Minibinder variants against a Bacillaceae WxL domain-containing protein

Target, a WxL domain-containing protein from Bacillaceae (possibly a single domain of it): MHKNSNVAIDRVKKRGENKMKNIFKKAAVSVATLGLVVSAFGATNYVEAAGPTITGGSLSMTPSTVGVEAFSAVTLDGATKYSYSKINNFTVSDSTGSGLGWHVKVKADQFKLVGGTDIDSNKLPLHSLSLESLATVTAQDTESMDPAGNINKLSGFIDSSDGVEILSAPVDEGMGTYDVSFAEESLKLTLLPKHVKAGTYESTITVSITSGP

Starting binder: MSKVYFFLPLQEYDPDEDDDYRGYAQSIAYSKEDDKWVLYQNKTVYYKDGDERDKEKKEFKTEEELLKYVKENYL

A model of the two together, with the target as the first chain:
């Protein structure tokens, strides 16, 4: 009994000859780990071809820790005050070759009074800190990389319990290197007189990247 | 991660002795950026007819140097 594999399989019809040539070209270019083995039906002179091995890189941010500017200083005078900052610029690089997409989340811990006990009156309420405008995303090379417009962008209260996924690249998008920037004063901290005690407040703000939209 | 400190001290000035000065406010944020520890400082001095804002960035080779500076100058 002779093997026969994909020979009889719908296949490789007359239109398939042109497809088969294109597949060979693509396979020779796109082989990721092992050499490509191609067998063609009906001919004893079919040729196996090995293309280049393509290995994936990493998903990363540069710098790996994204900072924020110091918030604008304010003084208490019995009125509602606003303090402003911005997330520092960073670059996202997805060279994984995975096509899984990625997302960037920003989360701020609830601001708490340094040296105070862990009670609600020593904390600013959730929803005191907002990203007021969308990040600007630019592909470093618009001809070779996925369009930055395909990356979803969100604003909102980054001191919510789950933070905000400010950027999301869908499946099969966001492959390449993207510069991310923010408008001046795009972080807004709202200080109502009834919530704020004199003293020093602290928070930790984390920008993280994760595979998948 | 970025650590943020927001200073809201009681403001005191003597209107009989201070002709122009009205107060000050400050905040800081710091994080590790690549191989350096970076401190952002934002200070505002309030005067009778306006304010002056000063933003400054300092870099430290180690976290320990940065934390010592913050403790000595802010905390």
């Amino acid at each position: 009994m002779h093997k026969n594999s994909n020979v009889a399989i719908d296949r490789v019809k007359k239109r398939g000859e042109n497809k088969m040539k294109n597949i060979f070209k693509k396979a020779a270019v796109s082989v990721a780990t092992l050499g490509l083995v191609v067998s063609a039906f009906g001919a004893t002179n079919y040729v196996e071809a090995a293309g280049p091995t393509i290995t994936g890189g990493s998903l990363s941010m540069t710098p790996s820790t994204v900072g924020v500017e110091a918030f604008s200083a304010v003084t208490l005078d019995g009125a509602t005050k606003y303090s402003y900052s911005k997330i520092n610029n960073f670059t996202v690089s997805d060279s994984t070759g995975s096509g899984l997409g990625w997302h960037v989340k920003v989360k701020a811990d609830q601001f708490k009074l340094v040296g105070g006990t862990d009670i609600d009156s020593n904390k600013l309420p959730l929803h005191s800190l907002s990203l007021e405008s969308l990040a600007t995303v630019t592909a470093q090379d618009t001809e070779s990389m996925d369009p930055a417009g395909n990356i979803n962008k969100l604003s909102g209260f980054i001191d919510s319990s789950d933070g905000v996924e400010i950027l999301s690249a869908p499946v099969d998008e966001g492959m390449g290197t993207y510069d991310v920037s923010f408008a001046e004063e795009s972080l807004k901290l709202t200080l109502l007189p009834k919530h704020v005690k004199a003293g020093t407040y602290e928070s930790t703000i984390t920008v993280s990247i994760t595979s998948g939209p | 991660m970025s650590k943020v400190y927001f200073f809201l001290p009681l403001q005191e000035y003597d209107p009989d002795e201070d002709d122009d000065y009205r107060g000050y406010a400050q905040s800081i944020a710091y994080s590790k950026e690549d191989d350096k520890w970076v401190l952002y400082q934002n200070k505002t001095v309030y005067y009778k007819d306006g304010d002056e804002r000063d933003k400054e960035k300092k870099e430290f080779k180690t976290e320990e140097e940065l934390l010592k500076y913050v403790k000595e100058n802010y905390l």

All structures and binding effects described here came from computational prediction, not from laboratory measurement.

The first variant, F6V/A29M, seemed to leave predicted affinity lower than that of the starting binder, which remained the working design. In the binder's first strand, Phe6 had packed against target Phe71, Val74, Ser83 and Leu191 while pairing its backbone with Tyr201. Binder Ala29, in the second strand, had rested on target Val68. The variant could not be placed reliably. Valine may have been too short to fill the site, or methionine too bulky for alanine's place.

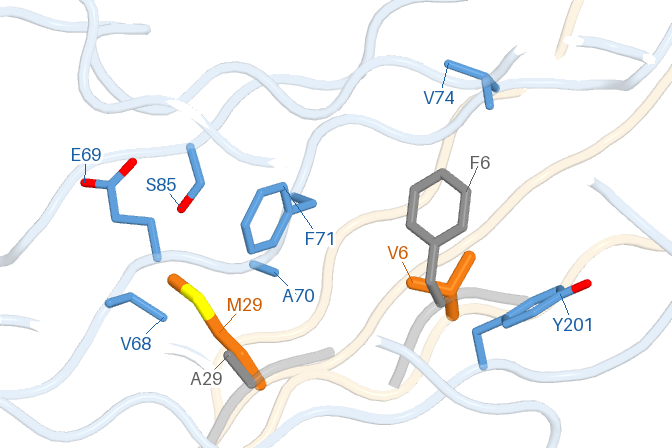
F6V/A29M laid onto the earlier pose near target Val68, Phe71, Val74 and Tyr201, with old side chains gray, new ones orange and target residues blue. Only one of the repeated predictions is pictured each time, with dashes for its possible hydrogen bonds; the text counts only contacts that most of the models share.

The model suggested that F7L/L10E did not affect recognition of the target, and the pair was not kept. Despite a shift in pose, binder Leu7 met target Thr200 as phenylalanine had, and binder Glu10 took over leucine's contact with target Ala198. These first-strand positions appeared tolerant, even of a charge at position 10.

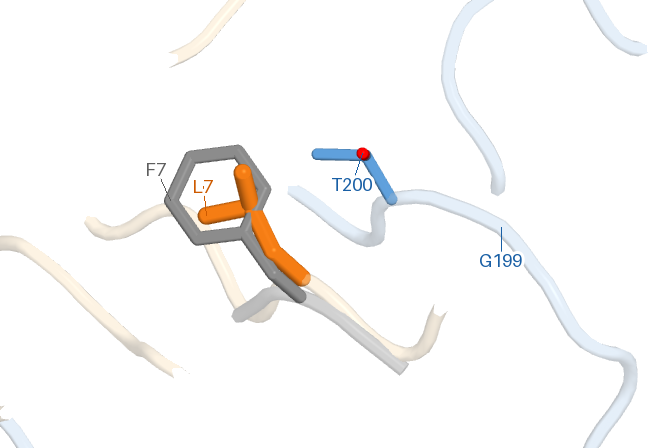
F7L beside target Gly199 and Thr200.

For K3E/A25G, the affinity prediction went down, and the working design stood. Binder Lys3 had formed a salt bridge with target Glu202, and binder Ala25 had packed against target Ala73 and Val74. No dependable pose emerged. Glutamate would put like charges together, while glycine would remove a methyl group and could loosen the second strand, so either might have been responsible.

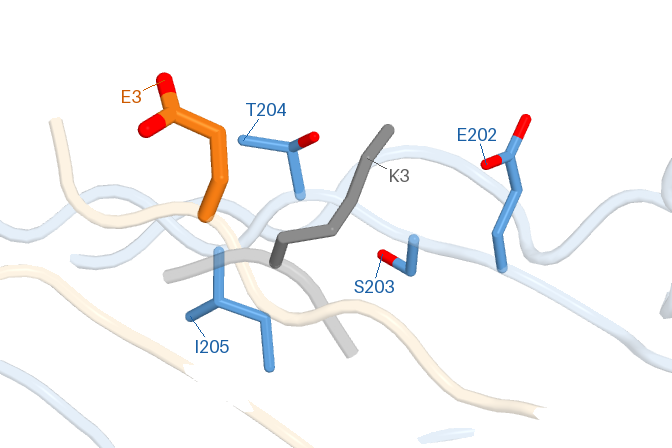
K3E laid onto the earlier pose, near target Glu202 and Thr204.

With A29K/K55R in place, the target was predicted to be engaged far worse than by the working design, and both mutations were dropped. Binder Lys55, in the fourth strand, had only grazed target Glu69. The new complex was too uncertain to interpret, but a long, charged lysine plausibly fitted poorly where binder Ala29 had met the hydrophobic target Val68.

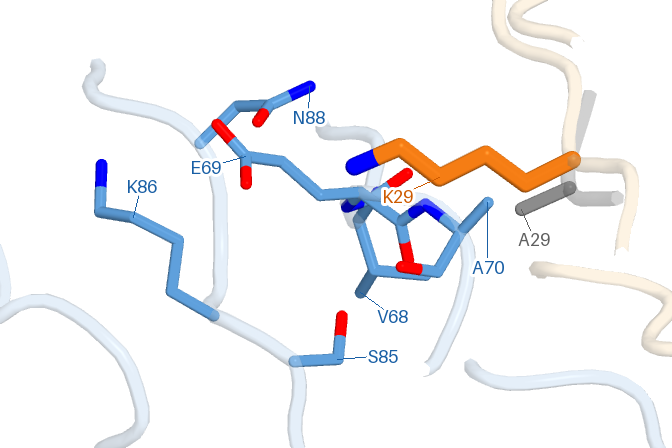
A29K laid onto the earlier pose, near target Val68, Glu69 and Ala70.

Next came S27R/K55R, which greatly worsened predicted binding and was discarded. Binder Ser27, in the second strand, had lain against target Phe71 and hydrogen-bonded to its backbone. Arginine may have been too large for that close approach. However, there was again no reliable pose, and K55R, shared with the previous variant, could have contributed to both losses.

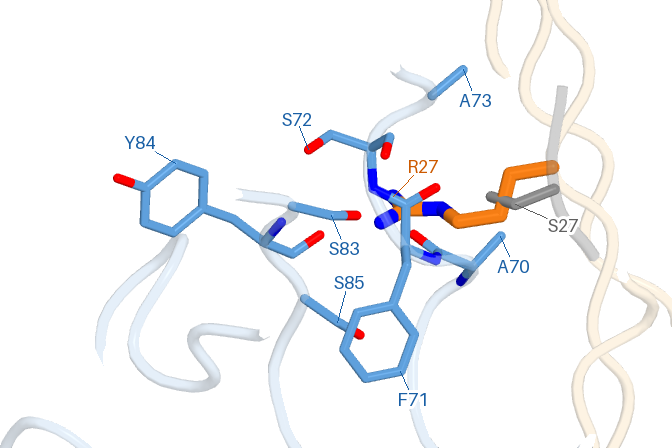
S27R laid onto the earlier pose, near target Phe71, Ser72 and Ser83.

L8I/K32R appeared to leave modelled affinity where it was, so the starting binder stayed in place. In a shifted pose, binder Ile8 preserved leucine's packing on target Leu76 and Tyr201 and its backbone bond to Gly199, and also reached Ala198. Binder Arg32, like the lysine before it, scarcely met target Thr65. Both exchanges conserved the side chain's chemistry, which probably explained the tolerance.

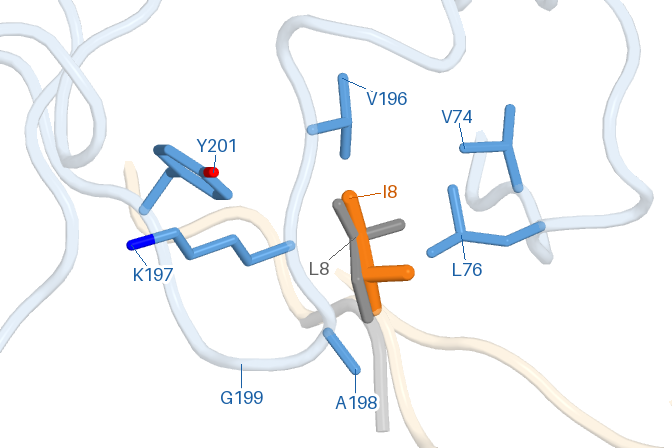
L8I among target Leu76, Ala198, Gly199 and Tyr201.

According to the model, P9T/E33T enhanced recognition, and this variant became the working design. Binder Pro9, in the first strand, had only brushed target Gly199. In the shifted pose, binder Thr9 and Gln11 both formed backbone hydrogen bonds with target Leu76. Proline lacks an amide hydrogen and restricts the backbone, so removing it plausibly allowed this pairing. Binder Thr33 also packed on target Pro63, whereas glutamate had merely skimmed Asn88, and the credit could not be divided. Binder Ala29 lost its packing on target Val68.

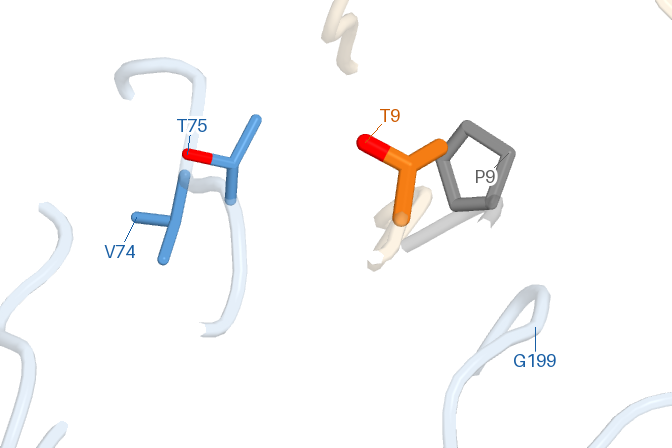
P9T beside target Val74, Thr75 and Gly199.

S2I/Q11Y sent predicted affinity sharply down and was rejected. At the beginning of the first strand, binder Ser2 had hydrogen-bonded to the backbone of target Val66 and Val68. Isoleucine packed against those residues and kept the backbone pairing with target Ile205, but had no hydroxyl to offer. In the loop after that strand, binder Tyr11 lost glutamine's backbone bond to target Leu76. Added hydrophobic contact apparently did not repay the lost hydrogen bonds.

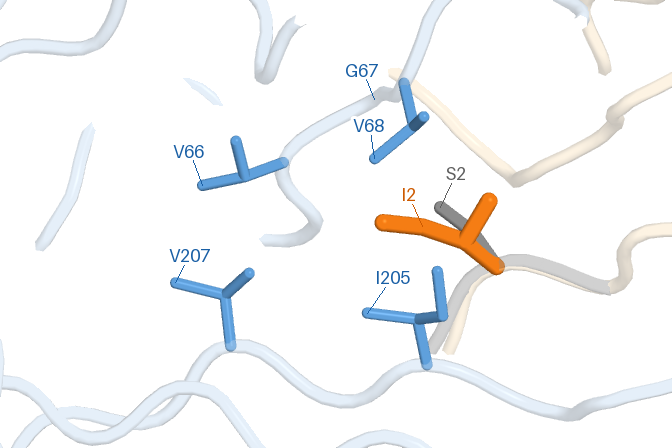
S2I near target Val66, Gly67, Val68 and Ile205, with the old binder laid onto the new pose.

Carrying D34R/K55Q, the binder was expected to engage the target far worse than the working design, which was retained. Binder Asp34, in a loop, had made only marginal contact with target Pro63, as had binder Lys55 with target Glu69. The variant had no trustworthy pose, and such faint contacts did not explain so large a loss.

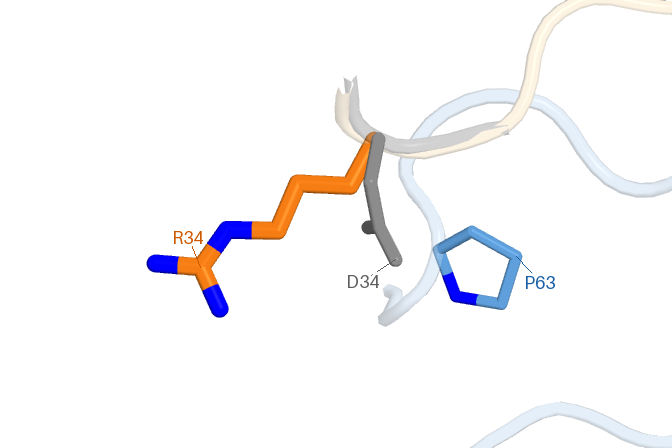
D34R beside target Pro63.

The following variant, S2I/V4F, made computed binding much worse and was set aside. Binder Val4 had packed against target Phe71, Phe111 and Ile205, with its backbone paired to Ser203. The model could not settle on a pose. A phenyl ring may have overfilled that hydrophobic site, although the renewed loss of the binder's Ser2 hydroxyl could also have accounted for the result.

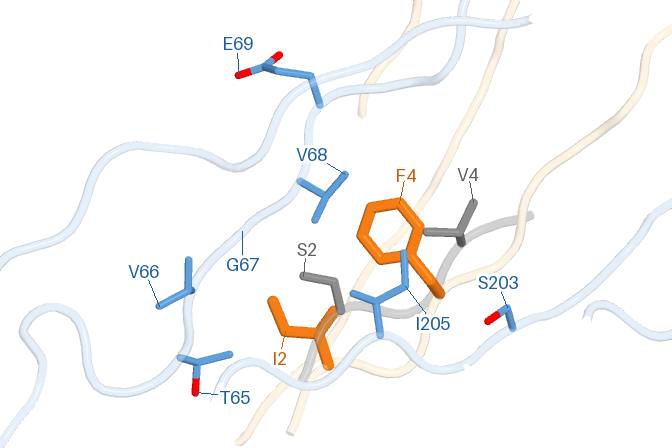
S2I/V4F near target Val66, Val68, Ser203 and Ile205.

It seemed that L8E/S27D left predicted affinity far lower, and neither mutation was carried forward. In the working design, binder Leu8 sat among target Val74, Leu76, Val196 and Tyr201. No credible complex was obtained. Burying glutamate there would probably be costly, and aspartate at binder position 27 would ordinarily be unable to donate a hydrogen bond to the backbone of target Phe71, as serine could.

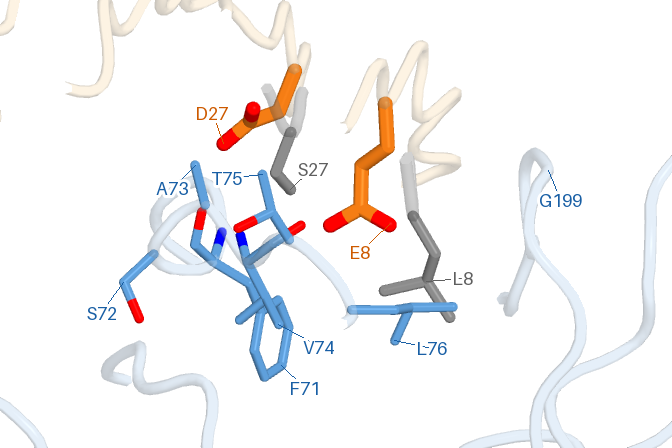
L8E/S27D laid onto the earlier pose, near target Phe71, Val74 and Leu76.

The model indicated that S2M/T9P severely hindered recognition, so the working design was unchanged. Binder Met2 packed on target Gly67 and Val68 but lacked serine's hydrogen bonds. With proline restored, binder positions 9 and 11 both lost their backbone bonds to target Leu76. This supported the idea that proline obstructed the pairing, without showing how much each mutation cost.

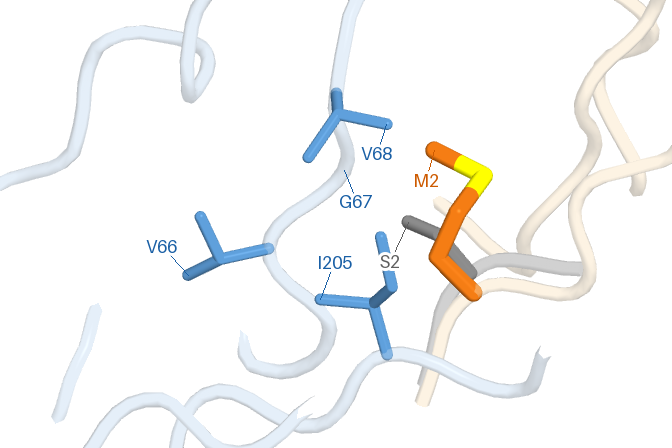
S2M near target Val66, Gly67, Val68 and Ile205.

The affinity prediction for L8H/Q41K fell, and the variant was not adopted. Binder His8 gave up leucine's hydrophobic packing and only brushed target Gly199, while binder Thr9 and Gln11 lost their bonds to target Leu76. Binder position 41, in the third strand, remained barely in contact with target Ala70. The likelier cause was therefore the polar histidine failing to anchor this end of the first strand.

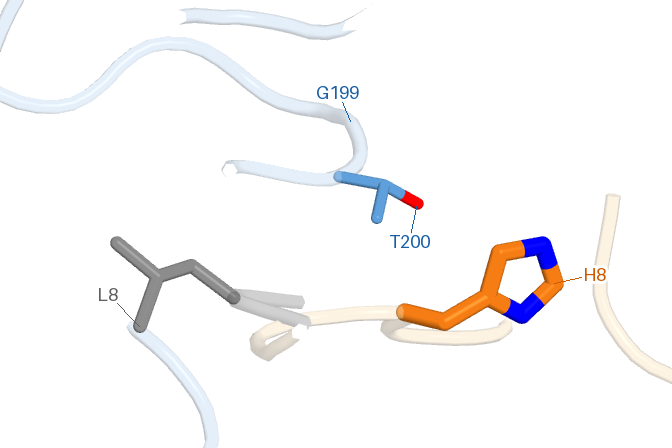
L8H near target Gly199 and Thr200, with the old binder laid onto the new pose.

With Y40R/Y46F in place, the target was predicted to be engaged better, and this became the working design. Both positions lay in the binder's third strand. Tyr40 had packed on target Glu69 and Ala70 and hydrogen-bonded to Asn88, whereas arginine kept the Glu69 packing and formed a salt bridge with it. Binder Phe46 retained tyrosine's contact with target Thr75 and added Val74. Charge pairing and a more hydrophobic ring might each have helped.

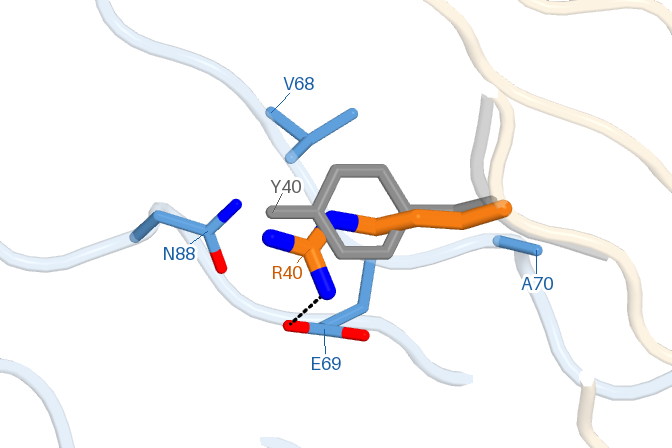
Y40R near target Glu69, Ala70 and Asn88.

Then came Y5H/L8I, which worsened modelled binding considerably and was dropped. Binder Tyr5 had spanned target Val114, Thr200 and Glu202, but histidine reached only Glu202. Binder Ile8 lacked leucine's contact with target Val196, and the shifted pose lost the backbone bonds to target Leu76. The earlier tolerance of L8I cast suspicion on the smaller ring at position 5, although that result predated the Leu76 pairing, which isoleucine might have disturbed.

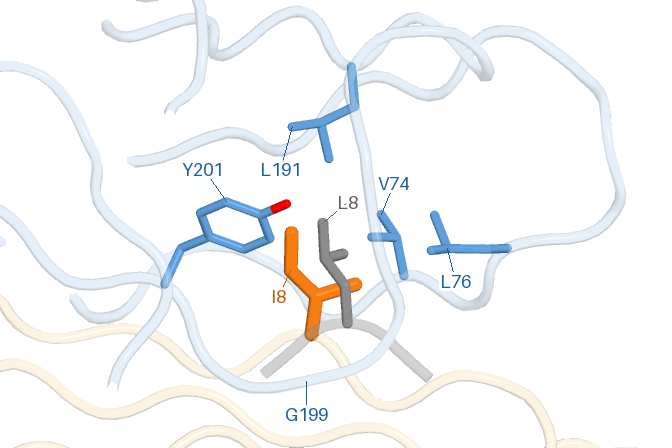
L8I near target Val74, Leu76 and Tyr201, with the old binder laid onto the new pose.

F6M/T33D appeared to leave predicted affinity far higher, and it took over as the working design. Binder Met6 kept phenylalanine's contacts with target Phe71, Ser83 and Leu189 and the backbone pairing with Tyr201, while giving up Val74 and Leu191 and reaching Phe111. Binder Leu8 regained target Val74 but lost Val196. A long, flexible side chain may have fitted the site better than a rigid ring, with a reach that valine lacked. Binder Asp33 barely met target Pro63, where threonine had packed, so its contacts did not explain the gain, though a contribution could not be excluded.

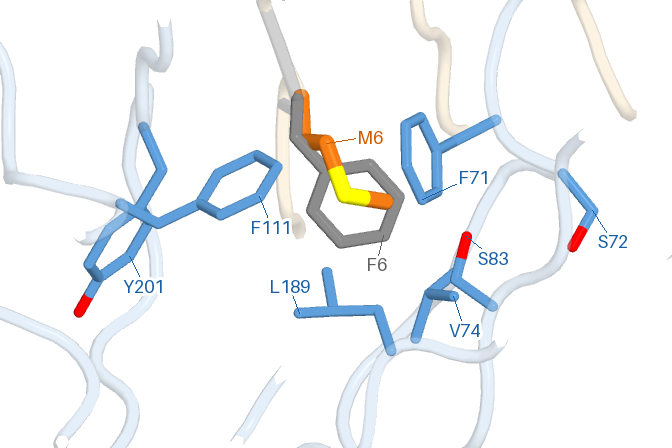
F6M among target Phe71, Ser83, Phe111, Leu189 and Tyr201.

The model suggested that Q26G/S27N strongly hindered recognition, and the pair was not retained. Binder position 26 only skimmed target Ala73 before and after. Binder Asn27 kept the hydrogen bond to the backbone of target Phe71 and added one to Ser72, while binder Leu10 and Gln11 lost their packing on target Ala198 and Asp77, respectively. The local contacts did not account for the drop; glycine may have weakened the second strand, or asparagine displaced it.

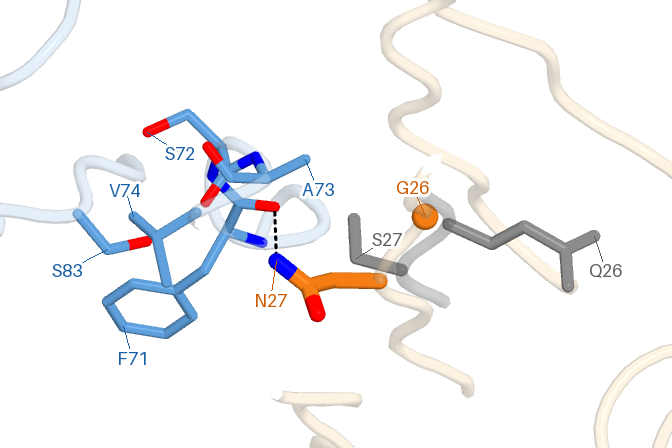
Q26G/S27N near target Phe71, Ser72 and Ala73, with the old binder laid onto the new pose.

The best design overall carried F6M/P9T/E33D/Y40R/Y46F relative to the start. It was predicted to bind far better than the starting binder, with a confidently modelled interface.

Final binder: MSKVYMFLTLQEYDPDEDDDYRGYAQSIAYSKDDDKWVLRQNKTVFYKDGDERDKEKKEFKTEEELLKYVKENYL

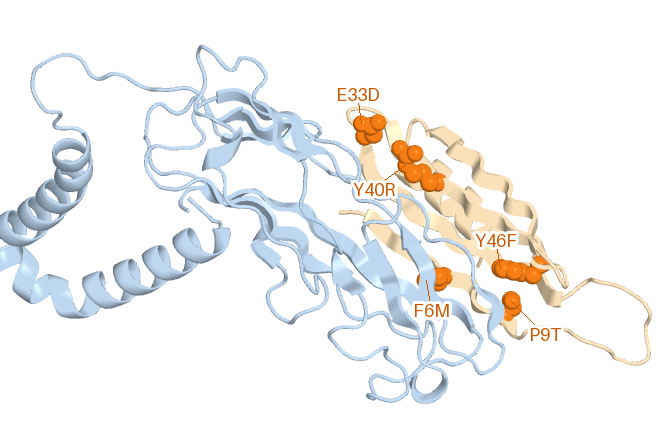
The whole final complex, with the target pale blue, the binder pale orange and the side chains that differ from the start as orange spheres.

Taken together, the predictions favored a binder whose first strand paired with target Gly199, Tyr201, Ser203 and Ile205 and continued into backbone bonds with Leu76. Along that strand, they favored a small hydrogen-bonding serine at position 2, a compact valine at 4, a flexible hydrophobic methionine at 6, leucine at 8 and threonine rather than proline at 9. On its other face, binder Lys3 complemented target Glu202 and Tyr5 covered target Val114, while positions 7 and 10 tolerated change. Beyond it, the preferred binder had small Ala25, Ser27 and Ala29 against the target's Val68 to Val74 stretch, Arg40 opposite target Glu69, and Phe46 on target Val74 and Thr75.

The predictions argued against hydrophobic replacements for binder Ser2, bulk at 4, 27 or 29, a short side chain at 6, polar or charged residues at 8, acidic residues at 3 or 27, and glycine in the second strand. Every variant that altered binder Lys55 also fared poorly, for no evident reason. Because all mutations were made in pairs, these preferences remained inferences about the individual positions.